# Tuning a nanobody against an Acinetobacter OmpA family protein

The starting design is a nanobody (VHH) that sits against a helical, highly charged face of an OmpA family protein from Acinetobacter baumannii. All structures and binding changes here come from computer prediction, with nothing measured at the bench.

Target: MPGSITFDTNKSNIKDQYKPEIAKVAEKLSEYPNATARIEGHTDNTGPRKLNERLSLARANSVKSALVNEYNVDASRLSTQGFAWDQPIADNKTKEGRAMNRRVFATITGSRTVVVQPGQEAAAPAAAQ

Starting nanobody, numbered sequentially rather than by an antibody scheme: QVQLQESGGGLVQPGGSLRLSCAASGSTSSTYITGWYRQPPGKQREWVATITKLGNKIYADSVKGRFAISRDNAKNTVYLQMNDLKPEDTAVYYCNAYNGSLSSWGQGTQVTVSS

The predicted pose of the binder on its target:
Amino acid sequence: MPGSITFDTNKSNIKDQYKPEIAKVAEKLSEYPNATARIEGHTDNTGPRKLNERLSLARANSVKSALVNEYNVDASRLSTQGFAWDQPIADNKTKEGRAMNRRVFATITGSRTVVVQPGQEAAAPAAAQ
Amino acid sequence: QVQLQESGGGLVQPGGSLRLSCAASGSTSSTYITGWYRQPPGKQREWVATITKLGNKIYADSVKGRFAISRDNAKNTVYLQMNDLKPEDTAVYYCNAYNGSLSSWGQGTQVTVSS
Repeated sequence: MPGSITFDTNKSNIKDQYKPEIAKVAEKLSEYPNATARIEGHTDNTGPRKLNERLSLARANSVKSALVNEYNVDASRLSTQGFAWDQPIADNKTKEGRAMNRRVFATITGSRTVVVQPGQEAAAPAAAQ
Repeated sequence: QVQLQESGGGLVQPGGSLRLSCAASGSTSSTYITGWYRQPPGKQREWVATITKLGNKIYADSVKGRFAISRDNAKNTVYLQMNDLKPEDTAVYYCNAYNGSLSSWGQGTQVTVSS
């Protein structure tokens, strides 16, 4: 799956910088009418467990809401699940690792297989400093 | 791979308007998602607006109501109409085309909003 959407601590709003990633998911679902997406929310390991259960689900639901409301994706094609801190992808002992763990990603099934390396976009020209 | 060329930048006073163009060659504009990004002086590049293959349009909160993205398939060009420009809109503006696998970037066009 192409890149994760990350969140600030205790936040579930989608930052503007990640809205193009939502558009990419919507486009894939449009290209493959039978495809479905599983949207998974996650937290770092700080704070109360029950808060993180709700927060991880809220993050996944924010992405689903954007797909439904802004791209008219049929809600029946989308599922959401929150995992709290149970599936870290980086070291929770570091600030950088916790930031990576505060994330949502979508797994699209039923689409044509495409071999894409995450982060392999062409580099933007450097802006003058 | 698609090649992109931005144009339409310049110096404008606050409250003014500019229209940026992103002309594509090598592929039609309707076969990719086109986005506008900007890099203000001394800051990281930020997303501004996107038009999808199906024509859906989305905007960053800071530009909603002032900017409008559009596509002219006959001219193979995506536009960004920028109205009510403010000094904080000063940046190099880039267009980006995403074909489902890879992105291509233009070289950028400078927009300066100053009195």

The binder's CDR1 and CDR3 meet target Lys24, while CDR1 and CDR2 share target Glu27. CDR2 also reaches the target's Lys19, Glu31 and Tyr71. In the binder's framework, Trp47 and Asp61 lie against target Asp16 and Lys19, and other residues touch the target's tail around Pro125.

Each variant is built from, and compared with, the best design so far, called the working design. Swaps always refer to binder residues.

## 1. Ile33→Leu

Ile33, in CDR1, rests against target Lys24 and Glu27. The variant ranks better and becomes the working design.

The pose shifts, and Leu33 lies on target Pro20, Ala23 and Lys24. Binder Tyr32 gains a hydrogen bond to target Glu31, and binder Thr52 meets target Glu27 as Lys53 loses its hold there. Leucine branches farther from the backbone than isoleucine, which may suit this largely nonpolar patch.

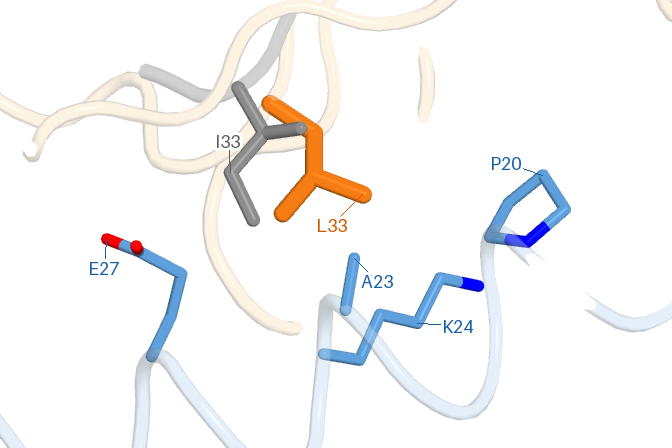
Ile33→Leu, with the old side chain in gray, the new one in orange, and target Pro20, Ala23, Lys24 and Glu27 in blue. Throughout, dashed lines are the polar contacts of just the one model drawn; only those that persist from model to model count as bonds in the text.

## 2. Leu33→Trp

Leu33 covers target Pro20, Ala23 and Lys24. With tryptophan in its place, predicted affinity is far lower.

No reliable pose emerges. The double ring is probably too bulky for the space against the helix.

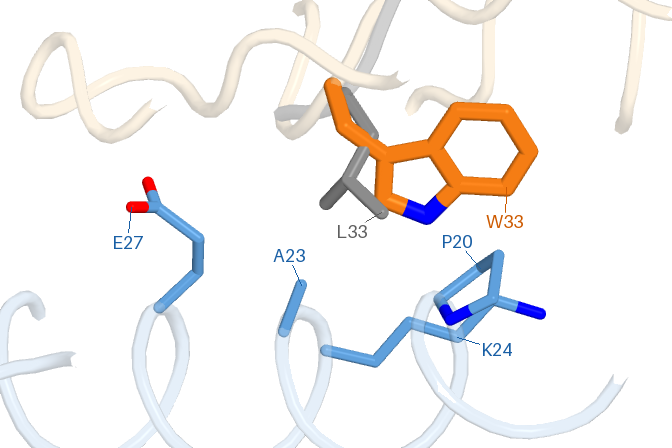
Leu33→Trp laid onto the earlier pose, beside target Pro20, Ala23, Lys24 and Glu27.

## 3. Tyr98→Trp

In CDR3, Tyr98 leans on target Lys24. The predicted effect is positive, and the swap is carried forward.

Trp98 touches both Lys24 and Lys28 of the target. Its broader ring plausibly covers more of their long side chains.

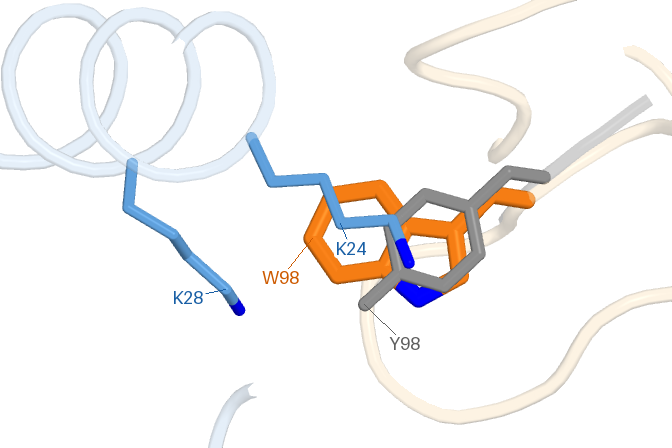
Tyr98→Trp with target Lys24 and Lys28.

## 4. Ile58→Trp

Ile58, in CDR2, contacts target Lys19. This variant ranks far worse.

The complex cannot be modelled with confidence, so there are no contacts to interpret. Crowding by the large ring is a reasonable guess.

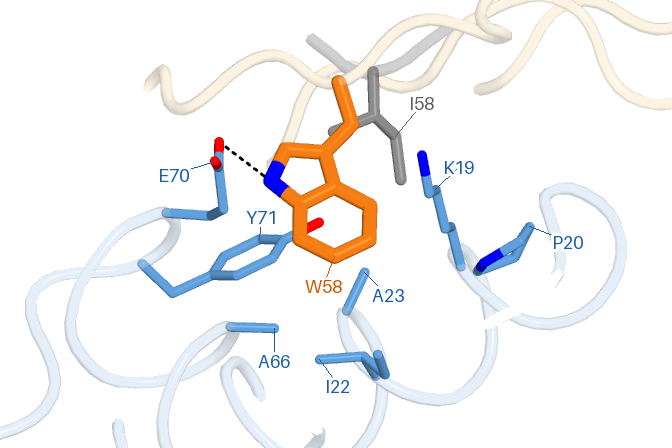
Ile58→Trp among target residues including Lys19, Ala23, Glu70 and Tyr71.

## 5. Leu54→Arg + Trp98→Asp

Leu54, in CDR2, only grazes target Glu27 and Ser30, while Trp98 spans target Lys24 and Lys28. The pair is predicted to bind more tightly, and both swaps enter the working design.

Arg54 lies against Glu27 and Ser30, forming a salt bridge and a backbone hydrogen bond with Glu27. Asp98 forms a salt bridge with Lys24. Binder Tyr32 picks up target Lys28, while Leu33 loses a contact with Glu27. Matching opposite charges probably helps, though the gain cannot be divided between the two swaps.

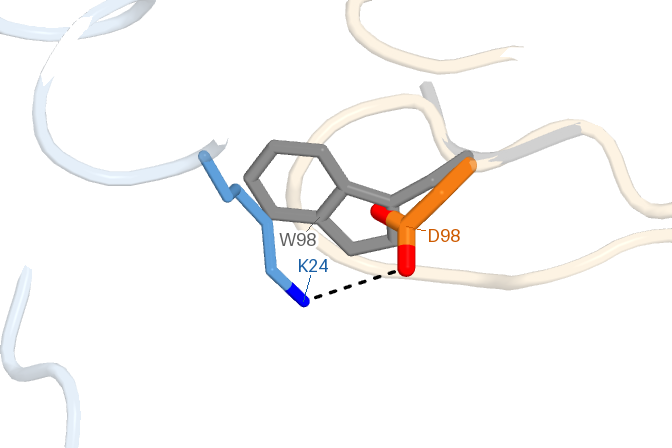
Trp98→Asp with target Lys24, the old binder laid onto the new pose.

## 6. Ser29→Ala

Ser29, in CDR1, has no lasting contact with the target. The predicted effect of removing its hydroxyl is strongly negative.

Ala29 makes no steady contact either, but binder Tyr32 loses target Glu27, Lys28 and Glu31, while binder Lys53 settles against Glu27. The serine may hold the loop in a shape that presents Tyr32.

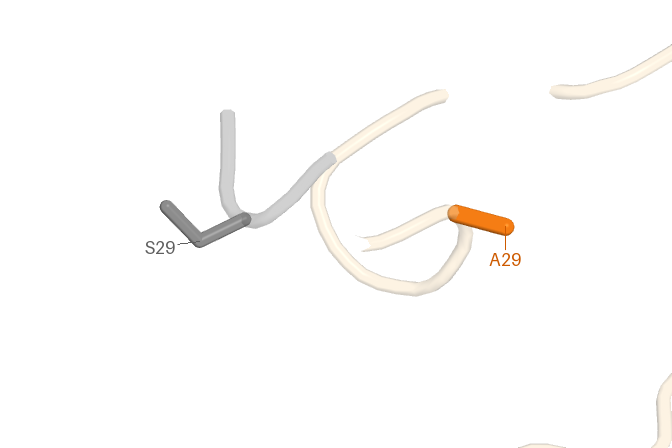
Ser29→Ala, the old binder laid onto the new pose, with no target residue near enough to draw.

## 7. Lys53→Arg

Lys53, in CDR2, now just brushes target Glu27. The variant ranks about the same, and lysine stays.

Arg53 forms a salt bridge with target Glu31. However, binder Arg54 loses its backbone hydrogen bond to Glu27, and binder Asp61 no longer nestles against target Asp16. The gain and losses may cancel.

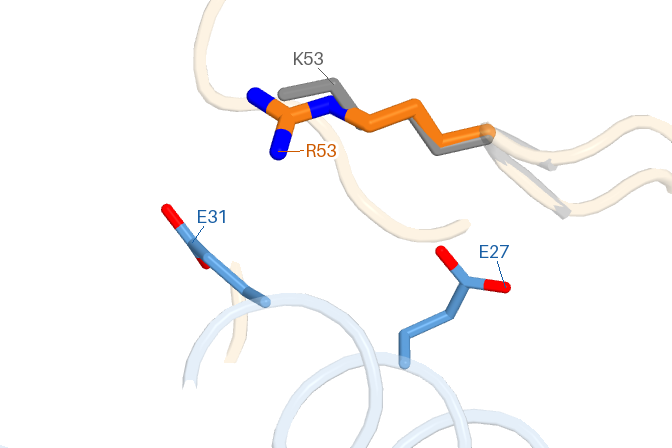
Lys53→Arg with target Glu27 and Glu31.

## 8. Leu33→Gln

This swap puts an amide where Leu33 meets target Pro20, Ala23 and Lys24. The variant is predicted to bind much more weakly.

Gln33 hydrogen-bonds to the Pro20 backbone but gives up leucine's packing. Binder Tyr32 loses its contacts too, although Lys53 gains a salt bridge with target Glu31. A polar bond seems a poor trade for nonpolar fit here.

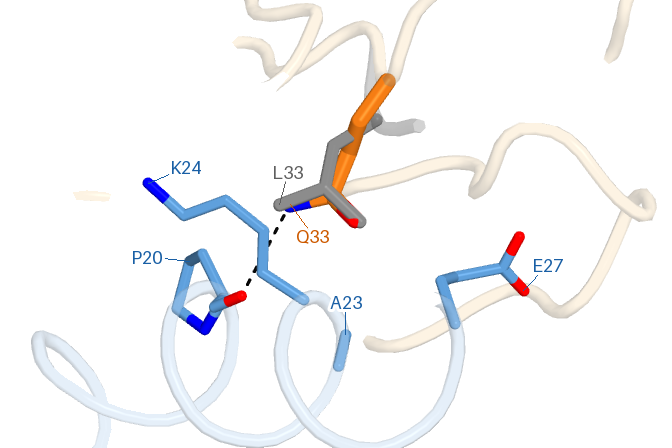
Leu33→Gln with target Pro20, Ala23, Lys24 and Glu27.

## 9. Asn56→Leu + Leu102→Tyr

Asn56, in CDR2, sits against target Tyr71, and Leu102, in CDR3, has no regular partner. The combination is inferior by the score.

Leu56 still touches Tyr71, and Tyr102 finds no steady contact. The contacts do not explain the drop, and either swap could be responsible.

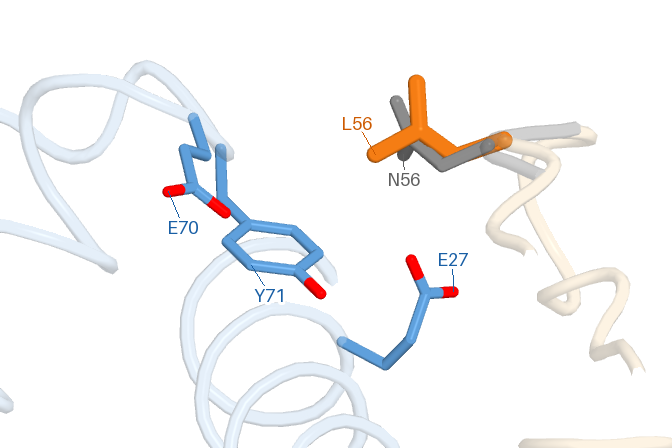
Asn56→Leu with target Glu27, Glu70 and Tyr71.

## 10. Arg54→Lys

Arg54 touches target Ser30 and holds Glu27 through packing, a salt bridge and a backbone hydrogen bond. With lysine, predicted affinity is lower.

Lys54 makes only a hydrogen bond to Ser30. Since the charge is unchanged, arginine's reach and flat guanidinium group probably matter for engaging Glu27.

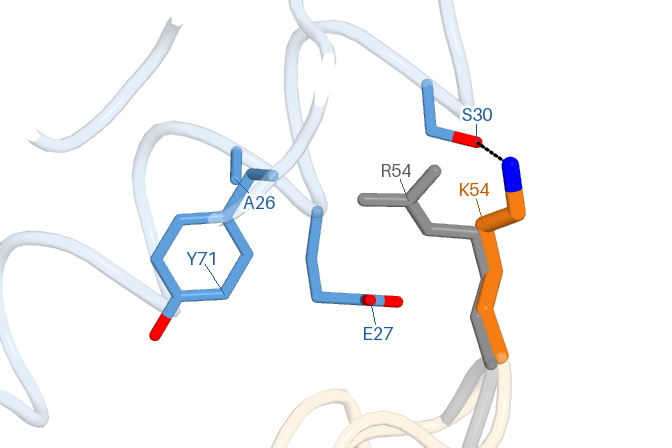
Arg54→Lys with target Ala26, Glu27, Ser30 and Tyr71.

## 11. Thr52→Asn

Thr52, in CDR2, touches target Glu27 and hydrogen-bonds to it. The asparagine variant ranks far worse.

Asn52 keeps both interactions, but its neighbors suffer. Leu33 loses target Pro20, and Arg54 loses its packing and backbone hydrogen bond with Glu27. The longer amide may nudge the surrounding loops out of place.

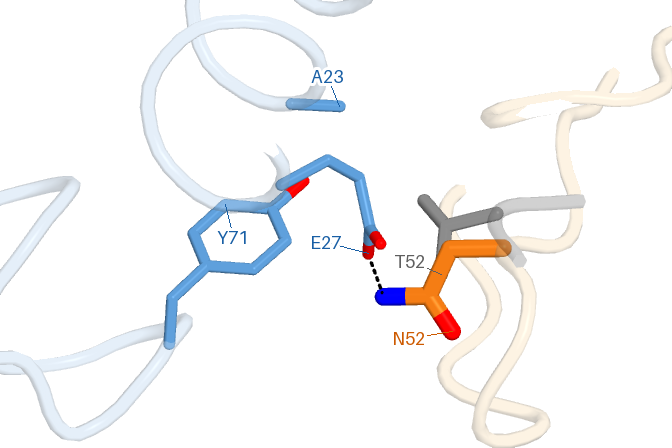
Thr52→Asn with target Ala23, Glu27 and Tyr71.

## 12. Ser101→Ile + Leu102→Glu

In CDR3, Ser101 skims target Pro125, and Leu102 has no steady contact. The predicted effect is roughly neutral, and neither swap is kept.

Neither new residue engages the target consistently, which suggests this stretch contributes little to the interface.

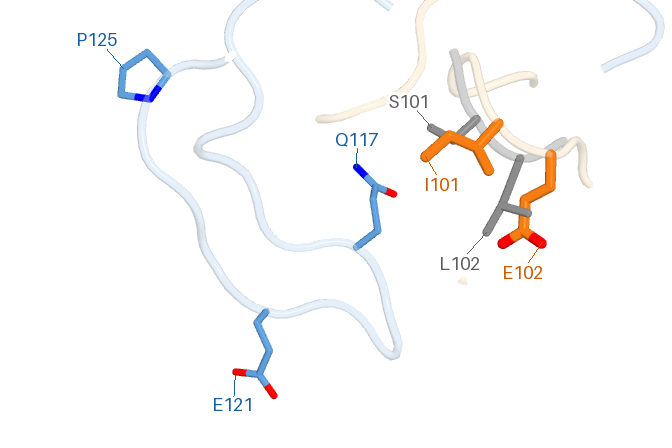
Ser101→Ile + Leu102→Glu near target Gln117, Glu121 and Pro125.

## 13. Leu33→Pro

Proline replaces the leucine lying on target Pro20, Ala23 and Lys24. The variant is far inferior by the score.

The prediction yields no dependable pose. Proline has less reach and no backbone NH, so it may both vacate the patch and distort CDR1.

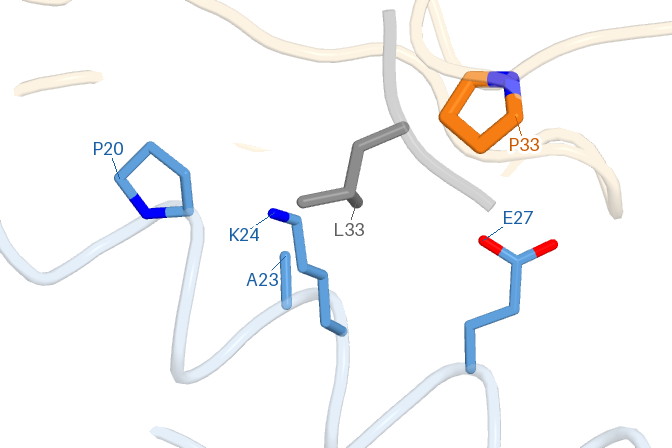
Leu33→Pro with target Pro20, Ala23, Lys24 and Glu27.

## 14. Tyr32→Asn

The binder's Tyr32 stretches across target Glu27, Lys28 and Glu31, hydrogen-bonding to the last. Predicted affinity falls with this swap.

Asn32 touches only Glu27, and the pose shifts. Binder Arg54 loses its backbone hydrogen bond to Glu27, and binder Asp98 no longer packs against target Lys24. The small amide apparently cannot span the same surface.

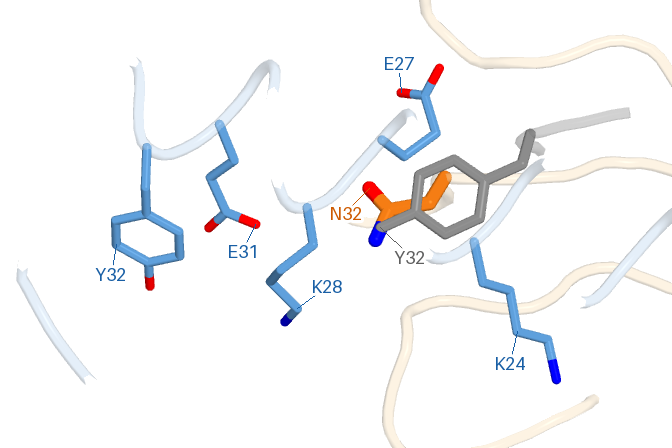
Binder Tyr32→Asn with target Lys24, Glu27, Lys28 and Glu31.

## 15. Tyr32→His + Gly100→Ser

Binder Tyr32 covers target Glu27, Lys28 and Glu31, while Gly100, in CDR3, makes a backbone hydrogen bond to Lys28. Together, the swaps have a strongly negative predicted effect.

In a shifted pose, His32 keeps contact with Glu27 and the hydrogen bond to Glu31, but misses Lys28. Ser100 only grazes target Lys24 and Lys28. Losing both holds on Lys28 may be the cost, though neither swap is tested alone.

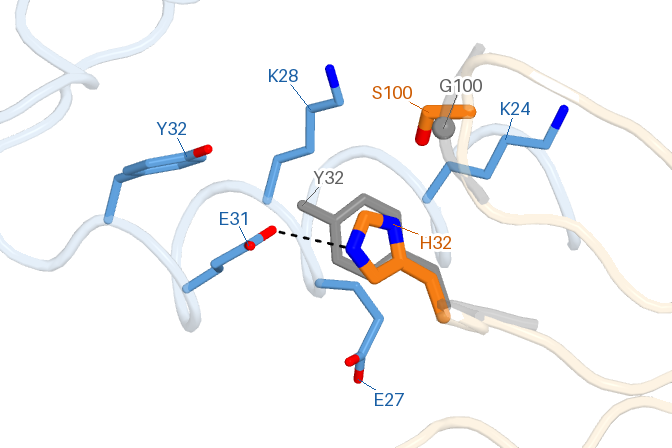
Binder Tyr32→His + Gly100→Ser with target Lys24, Glu27, Lys28 and Glu31.

## 16. Tyr32→Gln + Arg54→Asn

Binder Tyr32 and Arg54 share target Glu27, with the tyrosine extending to Lys28 and Glu31 and the arginine to Ser30. This variant is predicted to bind far more weakly.

Gln32 scarcely reaches Glu27 and Glu31. Asn54 hydrogen-bonds to Glu27 and Ser30 but cannot form a salt bridge, and binder Asp61 stops packing against target Asp16. The lost ring, the lost charge or both could account for the drop.

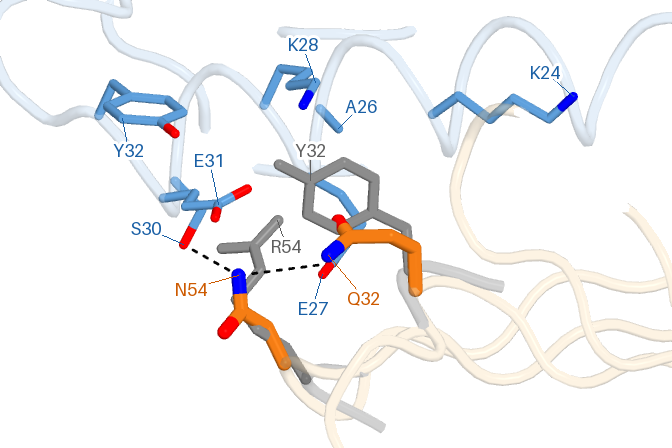
Binder Tyr32→Gln + Arg54→Asn with target Glu27, Lys28, Ser30 and Glu31.

## 17. Ile58→Val

Ile58 rests on target Lys19, and valine shortens it by one carbon. The variant ranks worse.

Val58 still touches Lys19, but binder Asp98 loses its packing against target Lys24. Given the tryptophan result, this position seems to need a closely matched size.

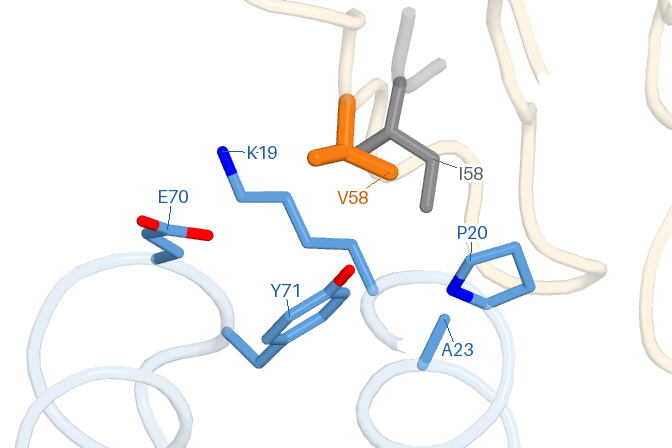
Ile58→Val with target Lys19, Pro20, Ala23, Glu70 and Tyr71.

## What this target wants from a binder

The best design overall is variant 5, which differs from the start by Ile33→Leu + Leu54→Arg + Tyr98→Asp. It ranks far better than the starting design, and its interface is predicted with confidence.

Final nanobody: QVQLQESGGGLVQPGGSLRLSCAASGSTSSTYLTGWYRQPPGKQREWVATITKRGNKIYADSVKGRFAISRDNAKNTVYLQMNDLKPEDTAVYYCNADNGSLSSWGQGTQVTVSS

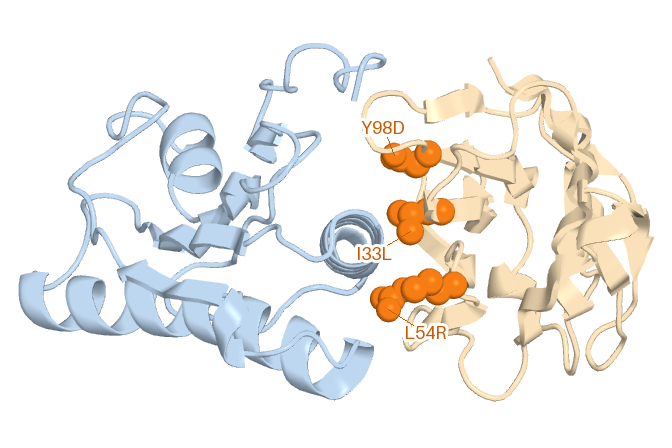
The final complex, with the target in pale blue, the binder in pale orange and the changed side chains as orange spheres.

The predictions favor a snug aliphatic fit flanked by complementary charges. Binder position 33 does best with leucine on target Pro20, Ala23 and Lys24, and position 58 with isoleucine on target Lys19. Arginine at 54 and the compact Thr52 engage target Glu27, while aspartate at 98, tested only alongside Arg54, pairs with target Lys24. Tyrosine at 32 is favored for spanning target Glu27, Lys28 and Glu31, and Ser29 appears to support it.

The binder's Trp47, Asp61, Asn56 and Gly100 complete the modelled interface, though none was changed on its own.

The predictions argue against tryptophan at 33 or 58, proline or glutamine at 33, and smaller side chains at 32 or 58. Even conservative swaps at 29, 52 and 54 lower predicted affinity, often while disturbing a neighbor's contacts. Judge a new hydrogen bond or salt bridge by what the rest of the interface gives up for it.